# A minibinder against the LCCL domain of mouse cysteine-rich secretory protein LCCL domain-containing 2

Target sequence: MTQVVHCDTKMKDSCKGSTCNRYQCPAGCLSNKAKVFGSLFYESSSSICRAAIHYGVIDDRGGLVDVTRNGMVPFFVKSQKNGMESLSKYKPSSSF

Starting binder sequence: SAARIRRDIASVRRGIAATERFLRMLRRERRELAGDRSSRPYQDVVAQIGFSEHHLRAYRRELRRLQAELARQ

The two are predicted to dock like this:
């Protein structure tokens, strides 16, 4: 099932069920200000769409994003990828 | 740029080190819970170890990619 989301929609707020793993992201999310924590694996308060741009599965034109909900990550590492800088987060938290 | 690549290498290395420490703790916890392998806490630790091993493999691949990118600079 595909959910239409906004550039600032956080993973933790998007769905609580096991079947919520596909999202339609709008164009323009590179210039949005929502935060992304991590690299390759992202902390659950990160923007879905901006994390997807950072990862490289979509670009600023938006598109479909498939997400796997993952286990705990002890330390989220910042990096600069695909025109976007992500942030570090040192608290263990769930990831995607 | 070489400076950006070096910063990202340093970041990934910190992530690898943190994940390795977390795995050591999880493996210790699994040993302590091994008396009841059907327990929920045991099963949760086993699942977390599997994910953390996957996470570590991904970061090690990323480190190799960044190192190769730096070498081309």
């Amino acid at each position: 099932m595909t959910q239409v989301v906004h550039c600032d929609t956080k993973m933790k707020d998007s769905c609580k069920g096991s079947t919520c793993n596909r999202y339609q992201c709008p164009a323009g999310c590179l210039s949005n200000k929502a935060k992304v924590f991590g690299s390759l694996f992202y902390e659950s308060s990160s923007s879905i769409c901006r994390a997807a741009i950072h990862y490289g599965v979509i670009d600023d034109r938006g598109g479909l994003v498939d997400v796997t909900r993952n286990g705990m990550v002890p330390f989220f590492v910042k990096s600069q990828k695909n025109g976007m800088e992500s942030l570090s987060k040192y608290k263990p938290s769930s990831s995607f | 740029s070489a400076a950006r690549i070096r910063r990202d290498i340093a970041s990934v290395r910190r992530g690898i080190a943190a994940t390795e420490r977390f795995l050591r703790m999880l493996r210790r916890e699994r040993r302590e819970l091994a008396g009841d392998r059907s327990s929920r806490p045991y099963q949760d630790v086993v699942a977390q170890i599997g994910f953390s091993e996957h996470h570590l493999r991904a970061y090690r691949r990323e480190l190799r990619r960044l190192q190769a990118e730096l070498a081309r600079q």

All structures and effects on binding described here came from computation, not experiment.

## The target's 70–73 strand and the loop beyond it

Round 1 made the change F51L in the binder's second helix, where the phenylalanine had rested against target F41 and the strand from N70 to V73. Predicted binding was stronger, and this design became the incumbent. The leucine touched only target N70, and binder Y59 lost its hydrogen bond to the backbone of target S39. On the first helix, however, S11, V12 and R14 gained contacts with target K78, V77 and F75, respectively. The gain may have come from a shift in how the binder sat more than from leucine itself.

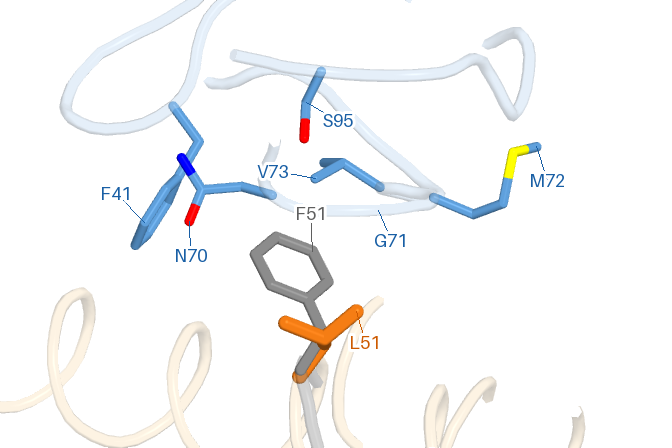
F51L beside target F41 and N70 to V73, with the old side chain in gray, the new one in orange and target residues in blue. The close-ups each come from a single predicted structure, whose polar contacts are dashed; the description keeps to bonds found in a majority of the models.

Round 2 tried R14E+Q48E+L51F. Binder R14 had touched target F75, L51 had touched target N70, and Q48 had lain against target M72 while hydrogen bonding to its backbone. Computed binding stayed about level, so the incumbent remained. Both glutamates kept their predecessors' contacts, and the restored phenylalanine met target N70 and G71. Binder S11 and V12 lost their hold on target K78 and V77, with no evident net cost.

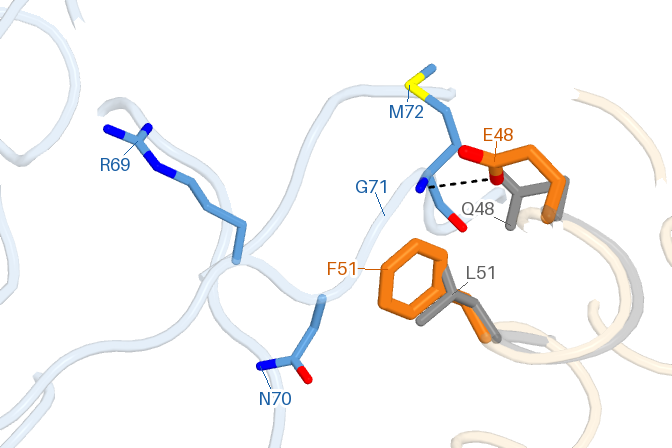
Q48E and L51F, shown with target R69, N70, G71 and M72.

Round 3 combined D8E+R14E+L51F. In the incumbent, D8 of the first helix lay against target S79 and hydrogen bonded to the backbone of Q80, while binder R14 and L51 touched target F75 and N70. The combination came out ahead in the prediction, and all three changes were carried forward. E8 and E14 kept the old contacts, and F51 again met target N70 and G71. Binder A18 reached target P74 and binder E62 formed a salt bridge with target K81, though S11 sat less closely against target K78. Comparison with round 2 suggested that the longer side chain at position 8 helped the binder settle along the loop, but the two variants also differed at position 48.

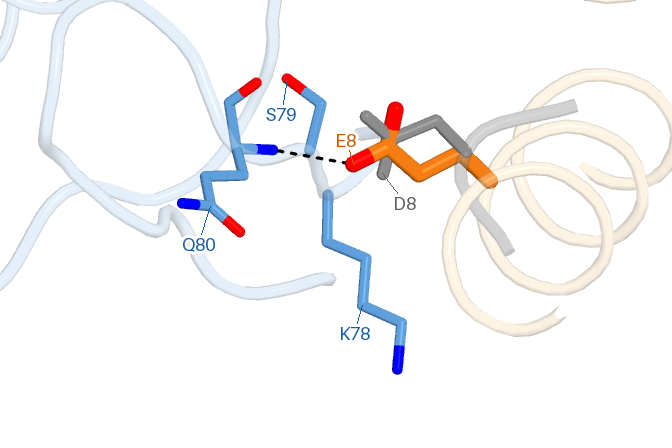
D8E next to target K78, S79 and Q80.

Round 4 introduced E29S+Q48E+E53Q. Of these binder residues, only Q48 had held a steady contact, with target M72. The prediction was essentially unchanged, and the incumbent stayed. E48 preserved both the contact and the backbone hydrogen bond, while S29 and Q53 remained off the interface. Glutamine and glutamate have similar reach and can both accept a hydrogen bond, which probably explains why either fitted at position 48.

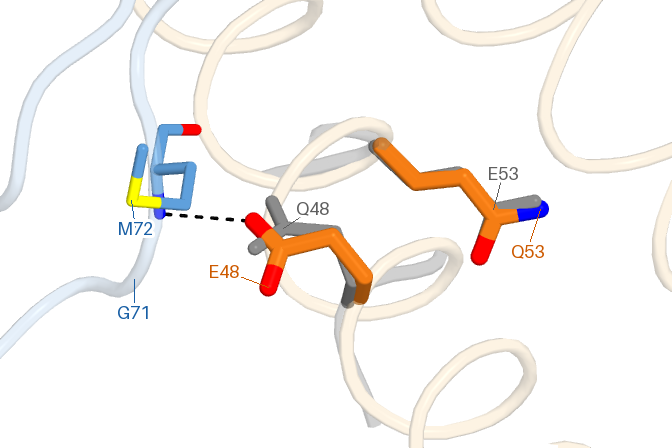
Q48E and E53Q, drawn with target G71 and M72.

## The helix faces along target M72 to K81

Round 5 tested S11W alone, replacing a first-helix serine that had hydrogen bonded to the backbone of target K78. The change was predicted to impair binding and was dropped. Tryptophan lay against target K78 and S79 but lacked that bond. Binder R4, A18 and F22 lost their contacts with target Q80, P74 and M72, although binder R21 gained a hydrogen bond to target Y90. The bulky ring probably displaced the helix from a loop that a small hydroxyl could approach closely.

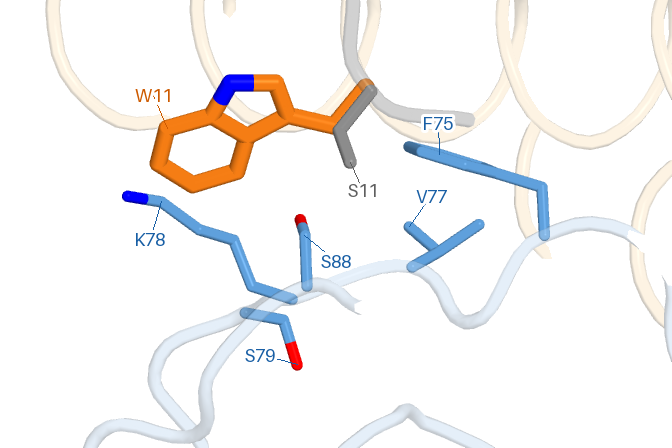
S11W among target F75, V77, K78, S79 and S88.

Round 6 brought E14W+G15L+H55Y. Binder E14 had touched target F75, and G15 had just grazed target F75 and V77. On the second helix, H55 had sat against target F41 and V73 and hydrogen bonded to the backbone of N70. Computed binding went down sharply, and the incumbent was retained. The variant could not be placed reliably on the target, so its contacts were unknown. All three side chains grew, making crowding plausible, but no single change could be blamed.

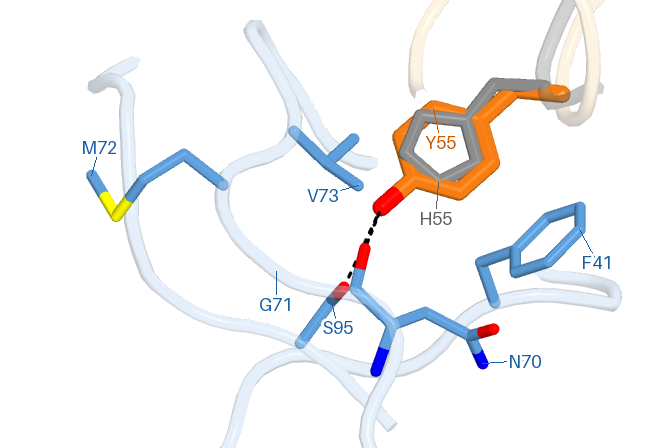
H55Y with target F41, the N70 to V73 strand and S95.

Round 7 made R4L+F22T+H55I. Binder R4 had touched target Q80, F22 had covered target M72 and P74, and H55 had engaged target F41, V73 and the N70 backbone. By the score the variant was neither superior nor inferior, and it was not adopted. L4 and T22 only brushed target Q80 and P74, binder Q48 let go of target M72, and binder R7 came near the similarly charged target K78. I55 lost the hydrogen bond but stayed against target F41 and V73, which binder F51 now also reached. Fuller coverage of this hydrophobic patch may have offset the losses.

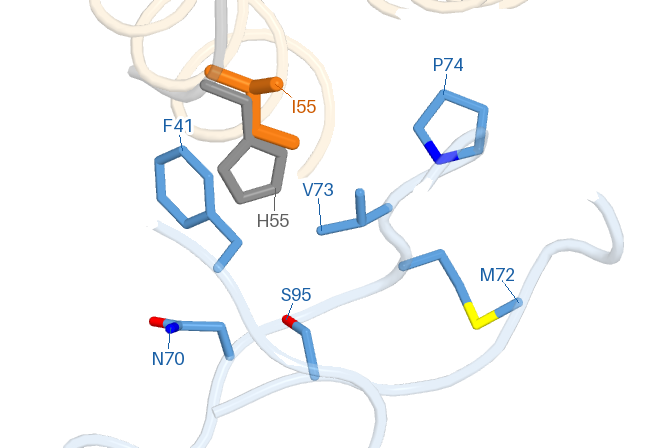
H55I beside target F41, N70, M72, V73 and P74.

Round 8 applied F22I+E62Y+R65G. Binder F22 had rested on target M72 and P74. Toward the end of the second helix, E62 had touched target L40 and paired with K81, a lysine that also lay near the positive charge of binder R65. Predicted binding was far weaker, and the changes were discarded. No dependable model of the complex emerged. Tyrosine could not have kept the salt bridge, and glycine tends to destabilize helices; either might have contributed, as might the loss of the ring at position 22.

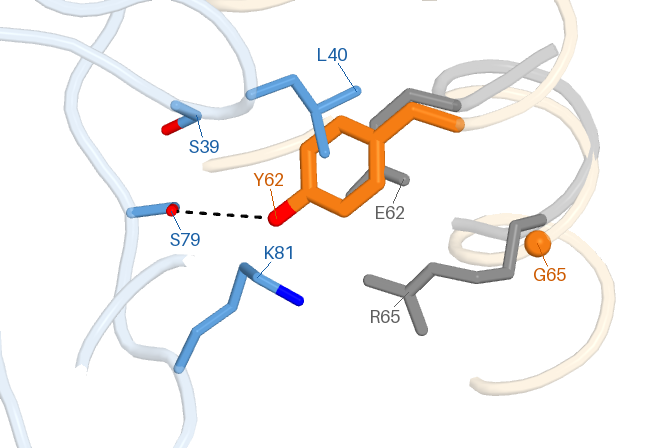
E62Y and R65G near target S39, L40, S79 and K81.

## The binder surface around the contact site

Round 9 tried M25E+Q48E+E53Q. Binder M25 and E53 had made no steady contact with the target, whereas Q48 had held target M72. The variant came out slightly ahead in the prediction and became the incumbent. E48 kept the same contact and backbone hydrogen bond, and E25 and Q53 found no partner, so the contacts did not explain the gain. Round 4 had shared two of these changes, which hinted at a small contribution from M25E, although that variant had also carried E29S.

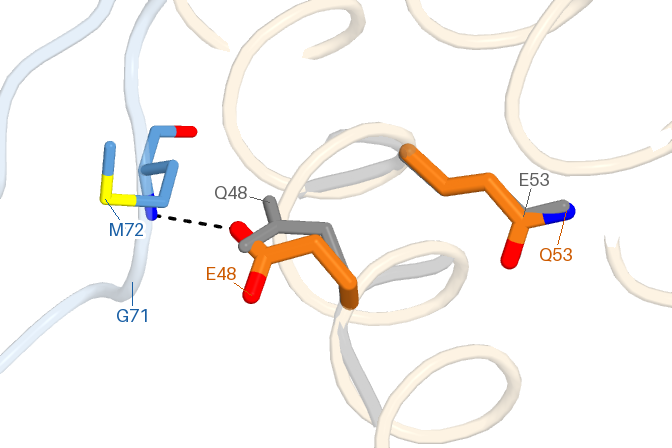
Q48E and E53Q, with target G71 and M72 in view.

Round 10 made the single change R40P near the start of the second helix, where the arginine had no regular target partner. Computed binding hardly moved, and arginine was kept. Proline likewise stayed clear of the target; elsewhere, binder E48 reached target G71 and binder R65 moved away from target K81. Proline is often tolerated in the first turn of a helix, which may be why it had so little effect here.

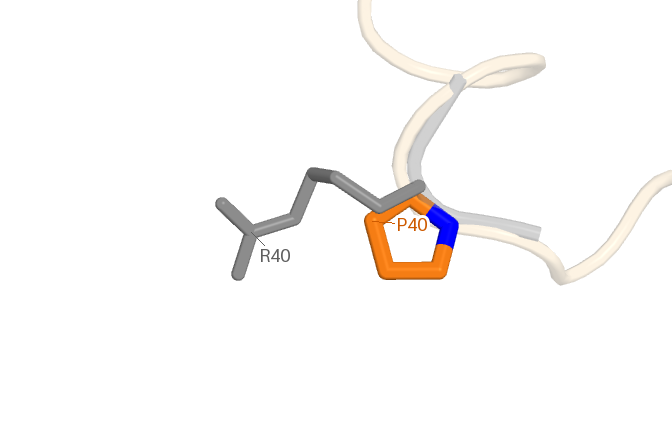
R40P on the binder, with no target residue near enough to be drawn.

Round 11 reversed a charge with R21E, at a first-helix position that lacked steady target contact in the incumbent. The two designs were about even in the prediction, so the incumbent stood. E21 also found no partner, and the only added contact was between binder S11 and target K78. The charge at this position apparently mattered little.

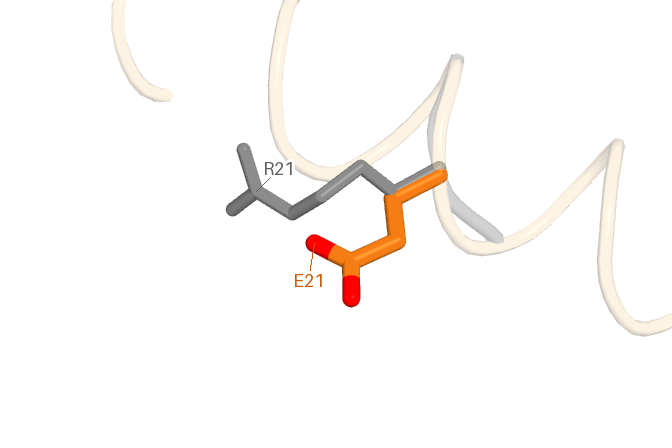
R21E on the binder, with no target residue within drawing range.

## The contacts around target F41 and V77 to K81

Round 12 combined V12I+G15A+H54R. Binder V12 had rested on target V77, G15 had lightly touched target F75 and V77, and H54 had lain against target F41. The variant fell far behind in the prediction and was set aside. A15 now met target V77, but I12 lost steady contact and R54 only skimmed target F41 and N70. Binder S11 exchanged its hydrogen bond to target K78 for contact with V77, and binder A18 moved from target P74 to F75. Binder F22 left target M72, while Y59 reached target L40. Extra bulk at positions 12 and 15 may have pushed the first helix out of place, though the effect of H54R could not be separated.

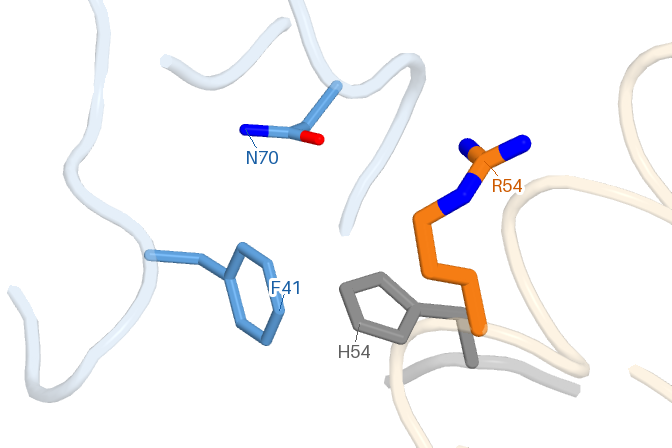
H54R alongside target F41 and N70.

Round 13 introduced E8N+S11Y+A58F. Binder E8 had touched target S79 and bonded to the Q80 backbone, S11 had bonded to the backbone of target K78, and A58 had sat against target F41. The design was greatly inferior by the score and was not carried forward. Its position on the target was too uncertain for contacts to be read. Aromatic rings may have overfilled the spaces of two small residues, in keeping with S11W, but shortening and neutralizing position 8 could also have mattered.

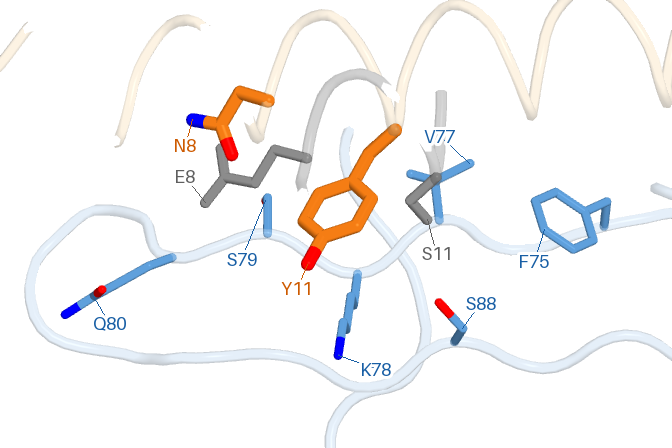
S11Y and E8N with target F75, V77 to Q80 and S88.

Round 14 tested E8Y+E48A+E62V. Binder E8 had engaged target S79 and the Q80 backbone, E48 had held target M72, and E62 had touched target L40 while pairing with K81. Together the changes were predicted to impair binding severely, leaving the incumbent in place. The modelling gave no trustworthy bound arrangement. Losing polar anchors at widely separated sites was a likely cause, although their individual shares were unknown.

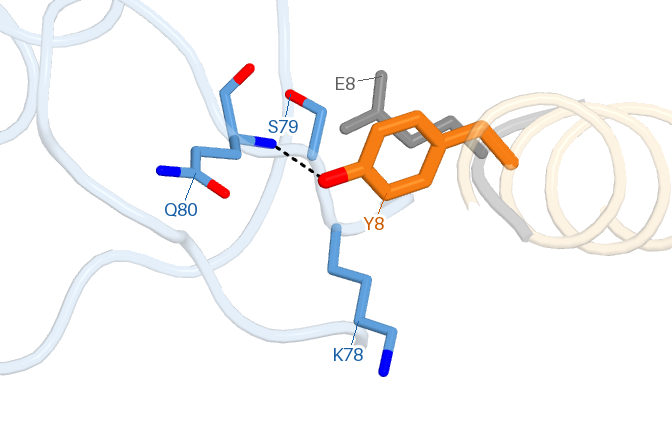
E8Y beside target K78, S79 and Q80.

## The interface as a whole

The best design overall was the incumbent from round 9, whose predicted binding was far stronger than that of the starting binder and whose interface was modelled with confidence. It carried D8E+R14E+M25E+Q48E+E53Q, position 51 having returned to phenylalanine.

Final binder sequence: SAARIRREIASVREGIAATERFLRELRRERRELAGDRSSRPYQDVVAEIGFSQHHLRAYRRELRRLQAELARQ

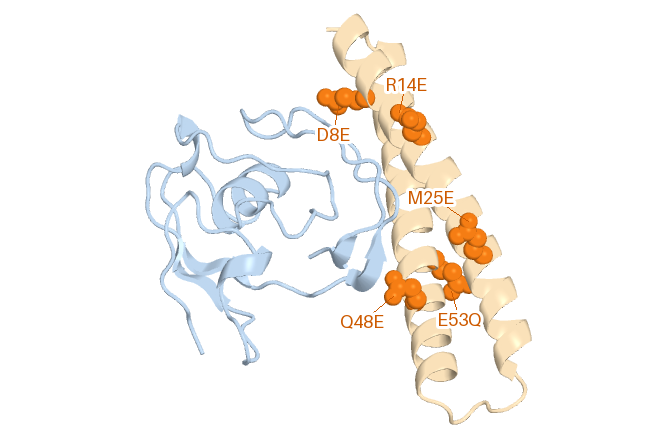
The whole final complex, with the target in pale blue, the binder in pale orange and side chains that differ from the start as orange spheres.

The predictions favored a binder that covered the target's hydrophobic side chains and hydrogen bonded to the backbone beside them. On the first helix, this meant glutamate at 8 for the backbone of target Q80, a small hydroxyl at 11 for that of K78, and a close fit of binder V12, G15, A18 and F22 along target M72 to V77.

On the second helix, the favored design gathered H54, H55, A58 and Y59 around target F41, with H55 and Y59 also bonding to the target backbone at N70 and F75. Position 48 accepted glutamine or glutamate against target M72, position 51 accommodated leucine or phenylalanine beside target N70, and glutamate at 62 complemented target K81. Isoleucine at 55 and threonine at 22 were tolerated in one combination, and changes away from the interface did little.

The predictions disfavored a large ring at binder position 11. On the less direct evidence of combined changes, they also disfavored added bulk at 12, 15 and 58, and replacement of the glutamates at 8 and 62 with uncharged residues.